# Fitting a nanobody to a helical site on a DUF4911 protein

A surface that mixes oily and charged side chains poses two problems at once: a binder must cover the nonpolar groups without stranding charges away from water. The target here, a DUF4911 domain-containing protein from Desulfobacterales, offers such a surface, largely helical, with aromatic rings lying near acidic and basic residues.

Target sequence: MSGDSVKTISQSYSIDRKFVGFVKFIFEAYDGIAVVETIIPQTAVIKLHIAPGCESDVAGVICELKKDIMIEPFSGTAVGSF

Starting nanobody (VHH): QVQLQESGGGLVQAGGSLRLSCAASGSISGILYNGWYRQAPGKEREQVAGIFSSGYTNYADSVKGRFTISRDNDTVYLQMNSLKPEDTAVYYCAAPALDDDDEDETVAYWGQGTQVTVSS

Co-folded model of the target and the binder:
């Protein structure tokens, strides 16, 4: 009996909270490549639940968004590679 | 403060082509993405295609290879080739805005819709 044996890839990002709705609208337009969850509304921090096999599509959308809005990877609990 | 107006819909035979236009007016400098959506009777609205201001595009699988989105200044086009009866729907142009207001959601602008009917 296991927990999550297969799951979507998750990536978190820090963005200005006024852009959360825009980012959600964009990913909804890409039907099924990722679901956007707001995990810290105040800043904001969003999490993308990326569908298997859609990692490059999501990366492309993020690349385009970065041209106009500040999007930085968020790693609130990351253990460094040290 | 942004108005979107679709045109180009109509009745066409299966296998035919139509070109939809979406003209934007008002405060359009903040529009970074335009999308085409459609809604058939009794169905949920679905995305068809979208285009970033940079020219980067996306398409629904059901229209890939048949539809082409493009833009020229403040007009967005949807070229629809090899039309099928299942493409029959009201087609909407939409643009999420990056307006700076005191809400934390982006305002989305929608056109009134243009009917596309594909007969066999």
């Amino acid at each position: 009996m296991s927990g999550d044996s297969v799951k979507t890839i998750s990536q978190s990002y820090s963005i200005d909270r006024k852009f959360v709705g825009f980012v959600k609208f964009i990913f909804e337009a890409y039907d099924g490549i990722a679901v956007v969850e707001t995990i810290i509304p105040q800043t904001a921090v969003i999490k993308l639940h990326i569908a298997p096999g859609c990692e490059s599509d999501v990366a492309g959308v993020i690349c385009e968004l970065k041209k106009d809005i500040m999007i930085e990877p968020f790693s609130g609990t990351a253990v460094g590679s040290f | 403060q942004v108005q979107l107006q679709e045109s180009g819909g109509g009745l066409v035979q299966a296998g035919g082509s139509l070109r939809l236009s979406c003209a934007a007016s008002g405060s359009i400098s903040g529009i970074l993405y335009n999308g085409w959506y459609r809604q058939a009777p009794g169905k949920e609205r679905e995305q068809v295609a979208g285009i970033f201001s940079s020219g980067y595009t996306n398409y629904a699988d059901s229209v890939k290879g048949r539809f082409t989105i493009s833009r020229d200044n403040d007009t967005v086009y949807l070229q629809m080739n090899s039309l099928k009866p299942e493409d029959t729907a009201v087609y909407y142009c939409a643009a999420p805005a990056l307006d700076d207001d005191d809400e934390d959601e982006t305002v989305a602008y929608w056109g009134q819709g243009t009917q596309v009917t594909v007969s066999s």

Residues are numbered sequentially along each chain, not by an antibody convention. Every structure and binding outcome below is a prediction drawn from a modeled interface, not a measurement. Swaps are always in the binder, and each candidate is compared with the baseline, the best design so far.

## S53R

The binder's S53, in CDR2, only grazes target D68. Here is what S53R is predicted to do: it raises affinity. Arginine forms a salt bridge with D68, probably because its long, positive side chain spans a gap that serine cannot. R53 joins the baseline.

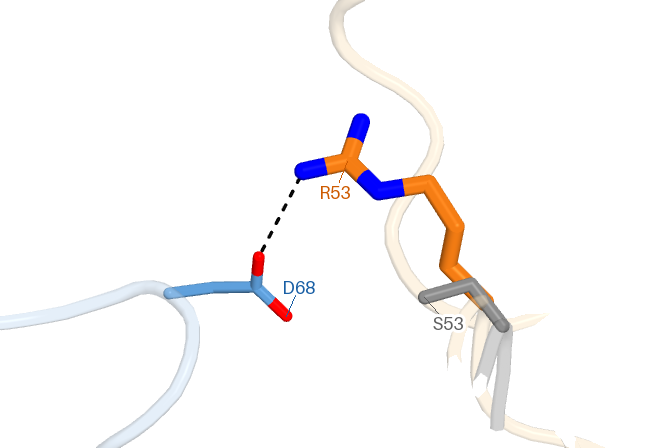
S53R beside target D68, with the old side chain in gray, the new one in orange and target residues in blue. Each close-up shows one of several predicted models, with close polar atoms joined by dashes; some don't hold up in repeat predictions, and the text doesn't count them.

## N58Y

N58, in CDR2, hydrogen-bonds to the backbone of target A29 and rests against target Y30. The N58Y swap decreases predicted affinity. Tyrosine still lies against Y30, as binder Y33 now does, but the backbone bond is gone. Here the extra packing apparently fails to repay that loss, and N58 stays.

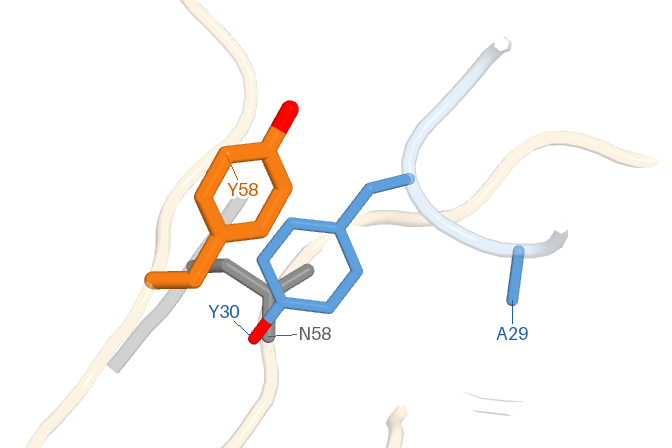
N58Y with target A29 and Y30.

## D104Y

D104, in CDR3, has no lasting contact with the target. The D104Y candidate is classed as roughly affinity-neutral in the model. Tyrosine reaches target R17, V20 and P41 and hydrogen-bonds to the backbone of P41 and Q42. These contacts bring no clear benefit, and the swap is set aside.

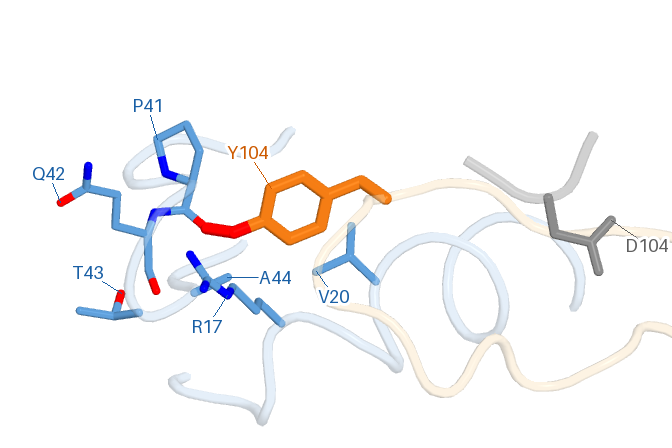
D104Y, with the old binder laid onto the new pose, near target R17, V20 and P41 through A44.

## L98D

L98, in CDR3, nestles against target F19 and F22. Relative to the baseline, L98D is predicted to disfavor complex formation. Aspartate merely brushes target K18, while binder F52 loses target Y30 and binder N58 loses its backbone bond. A short, charged side chain is probably a poor cover for two phenyl rings, so L98 remains.

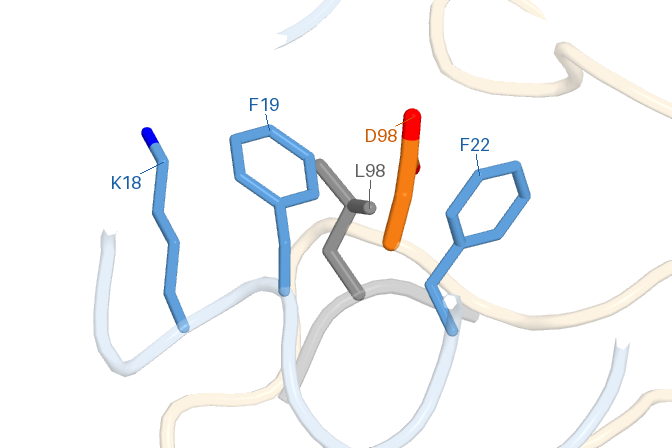
L98D with target K18, F19 and F22.

## Y56R and N58Y

In CDR2, Y56 leans on target E64, while N58 engages target A29 and Y30. Together, Y56R and N58Y lower predicted affinity and are not kept. R56 touches G60 and E64 and bonds to the G60 backbone, but Y58 again forfeits the A29 bond. In CDR3, D104 gains a salt bridge with target R17, and T106 meets target F22. Since N58Y alone is already unfavorable, the effect of R56 is unclear.

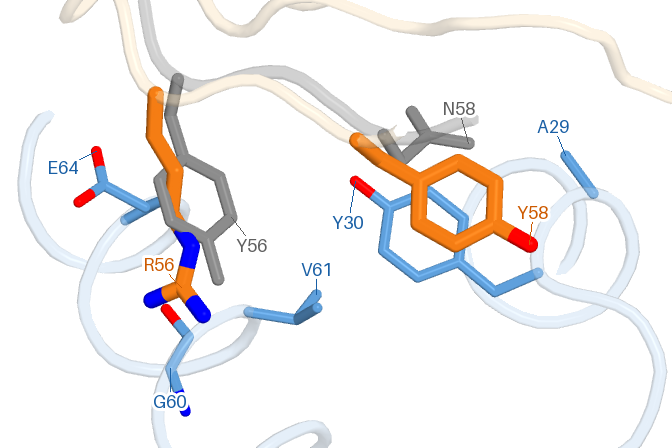
Y56R and N58Y with target A29, Y30, G60, V61 and E64.

## F52D

F52, in CDR2, sits against target I26, Y30 and E64. The F52D swap sharply decreases predicted affinity, and the model finds no reliable binding arrangement. Aspartate removes a broad nonpolar face and would put negative charge near E64, either of which could be costly. The baseline holds.

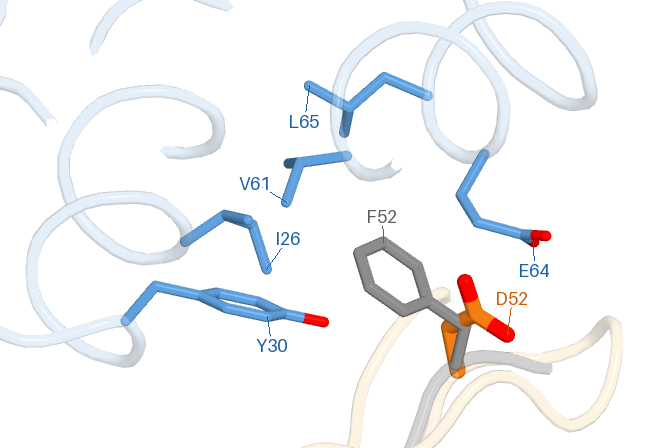
F52D, laid onto the earlier design's pose, with target I26, Y30, V61, E64 and L65.

## N58D

N58 offers its amide to the backbone of target A29, beside target Y30. The N58D candidate is predicted to be affinity-reducing and is dropped. Its placement on the target is uncertain. Aspartate resembles asparagine in shape but cannot donate a side-chain hydrogen bond, and its charge may also be unwelcome here.

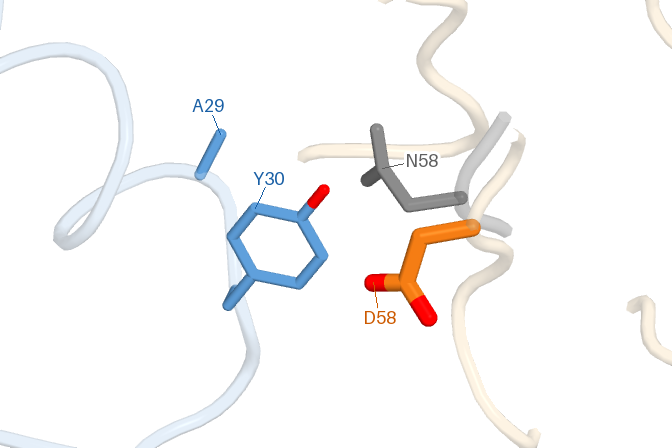
N58D with target A29 and Y30.

## Y56F

The ring of Y56 lies against target E64. In the model, Y56F seems to leave complex formation essentially unaffected. Phenylalanine keeps the same contact, suggesting that the hydroxyl contributes little. The baseline retains Y56.

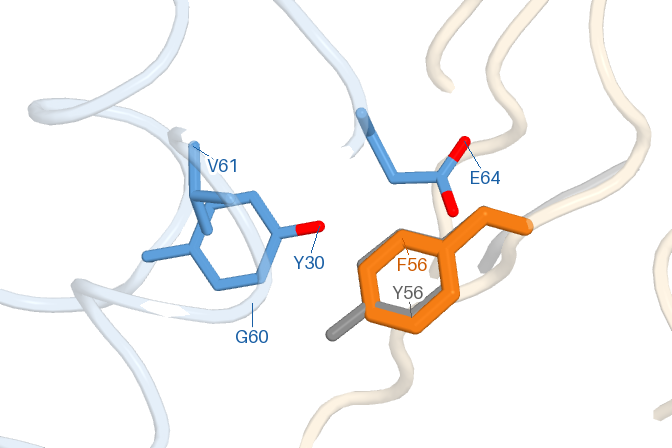
Y56F with target Y30, G60, V61 and E64.

## F52W and D104Y

F52 contacts target I26, Y30 and E64, whereas D104 has no steady partner. This pair of swaps raises predicted affinity. W52 keeps I26 and E64, adds target F22 and L65, and hydrogen-bonds to Y30. Y104 rests on target V20 and P41. Elsewhere, binder T106 bonds to the backbone of target G21, binder Y33 leaves target F25, and N58 loses its A29 bond.

Because D104Y alone changes little, the larger ring at 52 is the likelier source of the gain, although the swaps may cooperate. Both enter the baseline.

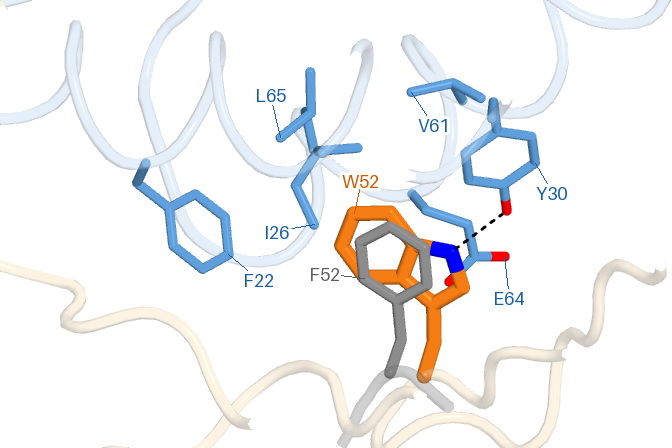
F52W with target F22, I26, Y30, V61, E64 and L65.

## L32I and W52R

L32, in CDR1, touches target F22 and D68, and W52 spans target F22, I26, Y30, E64 and L65. Combining L32I with W52R greatly decreases predicted affinity, leaving no dependable model of the complex. Arginine would bring charge into a largely nonpolar patch, and isoleucine branches closer to the backbone than leucine. Their effects cannot be separated, and neither is kept.

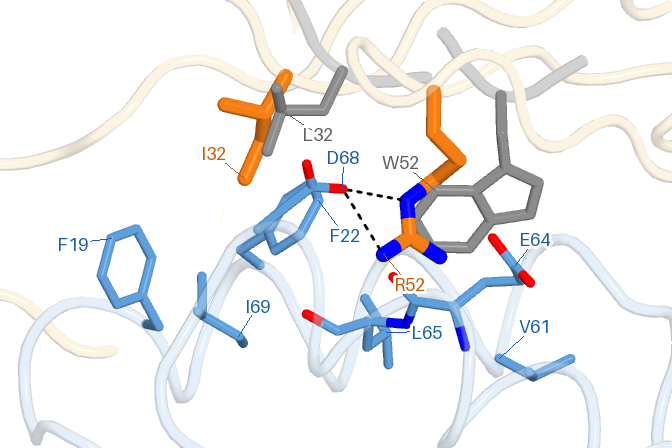
L32I and W52R with target F19, F22, V61, E64, L65, D68 and I69.

## L32Y and D101F

L32 meets target F22 and D68, while D101, in CDR3, makes no persistent contact. The candidate with L32Y and D101F is classed as affinity-reducing by the model. Y32 keeps both neighbors, and F101 settles against target K18. The contacts do not explain the decline or assign it to either swap. The baseline stands.

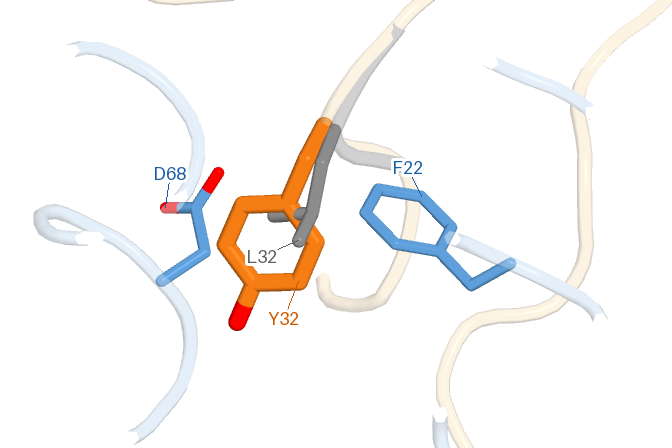
L32Y with target F22 and D68.

## P96W

P96, in CDR3, fits against target F22 and F25. Relative to the baseline, P96W is predicted to strongly disfavor complex formation. No convincing pose emerges. Tryptophan may be too bulky for this space, and losing proline's rigid ring may reshape the loop. P96 stays.

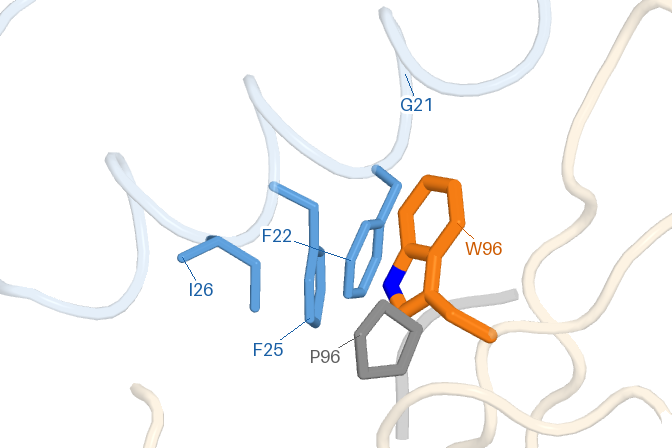
P96W with target G21, F22, F25 and I26.

## D101E

D101 has no regular partner on the target. Lengthening it through D101E keeps predicted affinity about the same. Glutamate also finds no lasting contact, probably leaving the same charge out in water. The swap is not carried forward.

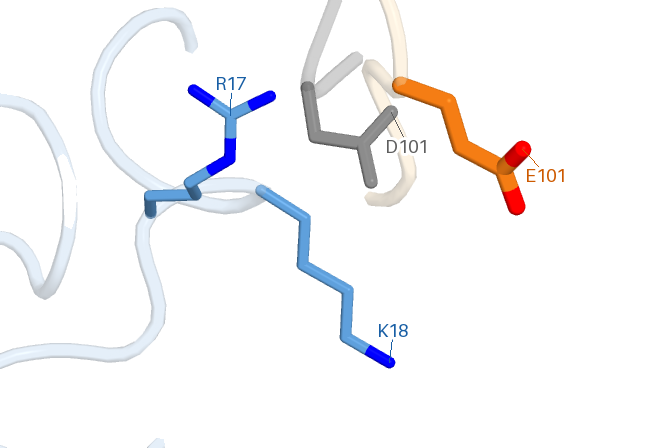
D101E near target R17 and K18.

## W52Y and D100E

W52 covers target F22, I26, E64 and L65 and bonds to target Y30. D100, in CDR3, shares a backbone-to-backbone hydrogen bond with target K18. The W52Y and D100E swaps together decrease predicted affinity.

Y52 retains Y30, E64 and L65 but loses F22 and I26, and E100 disengages. Binder L32 gains target I69, Y33 trades A29 for F22 and F25, L98 loses F22, and Y104 loses P41. Either the smaller ring or a shifted CDR3 could be responsible, and both swaps are dropped.

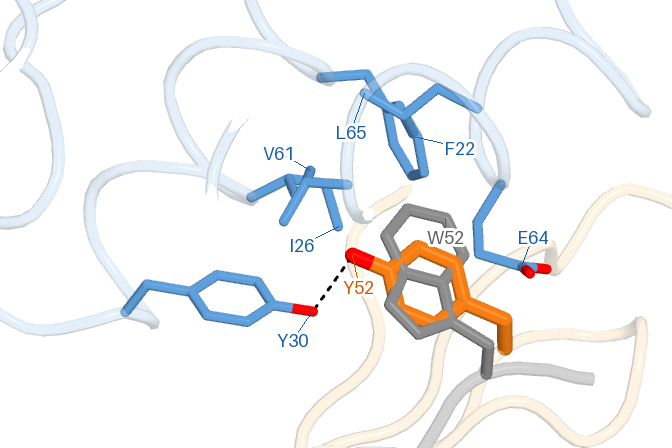
W52Y with target F22, I26, Y30, V61, E64 and L65.

## W52A

W52 reaches from target F22, I26 and Y30 across to E64 and L65. The W52A candidate is predicted to be strongly affinity-reducing, with no trustworthy pose. Alanine adds no charge, so losing the large ring appears sufficient to undermine the interface. W52 remains.

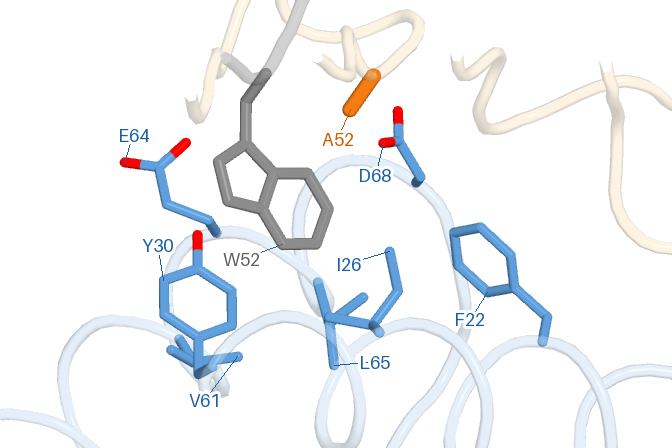
W52A with target F22, I26, Y30, V61, E64, L65 and D68.

## N58Y

In the current baseline, N58 touches and hydrogen-bonds to target Y30. Here N58Y is predicted to favor complex formation. Y58 lies against Y30, framework residue Q47 gains a bond to the backbone of target A29, and binder Y33 loses contact with A29.

The same swap is unfavorable before W52 and Y104 arrive. A plausible explanation is that N58 has since lost its A29 bond, making it cheaper to replace. Y58 is kept.

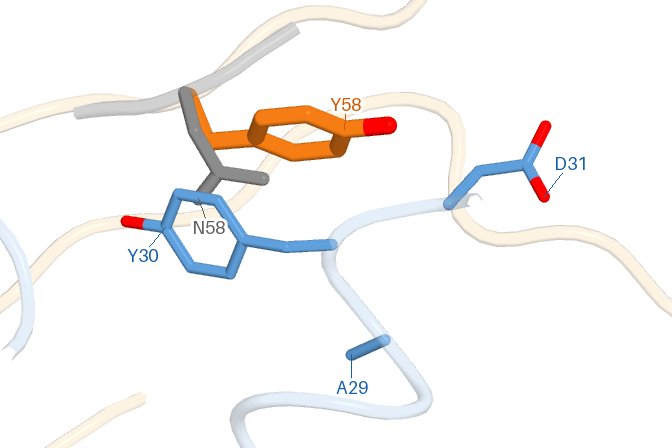
N58Y with target A29, Y30 and D31.

## The resulting design

The best design carries F52W, S53R, N58Y and D104Y. It is predicted to bind far better than the starting nanobody, with moderate confidence in the modeled interface.

Final sequence: QVQLQESGGGLVQAGGSLRLSCAASGSISGILYNGWYRQAPGKEREQVAGIWRSGYTYYADSVKGRFTISRDNDTVYLQMNSLKPEDTAVYYCAAPALDDDDEYETVAYWGQGTQVTVSS

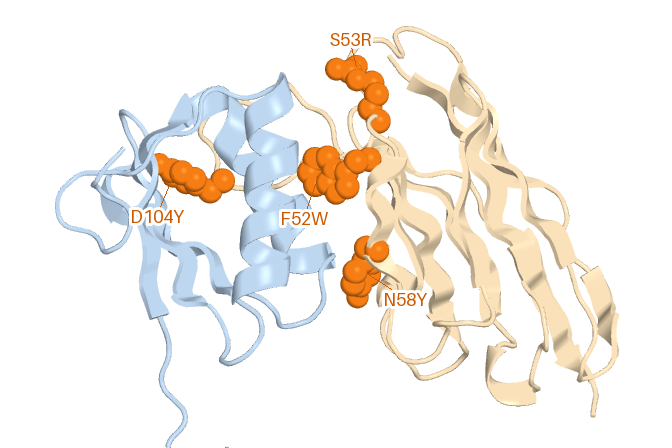
The final complex, with the target in pale blue, the binder in pale orange and side chains that differ from the start as orange spheres.

## What this target wants

The predictions favor a large aromatic at binder position 52, with tryptophan in the best design covering target F22, I26, E64 and L65 and bonding to Y30. Beside it, R53 pairs with target D68, S54 bonds to E64, and tyrosine or phenylalanine serves at 56. Tyrosine at 58 is favored only once W52 and Y104 are present.

Target F19, F22 and F25 appear to want close nonpolar cover, supplied by binder L32, Y37, P96, L98 and A108, while binder Y33 covers I26 and Y30. Positions 101 and 104 seem peripheral, and Y104 has no steady contact in the final model.

The predictions argue against alanine at 52, aspartate at 52, 58 or 98, and tryptophan at 96. They also caution against counting on new contacts alone, since a swap's value can depend on the residues around it.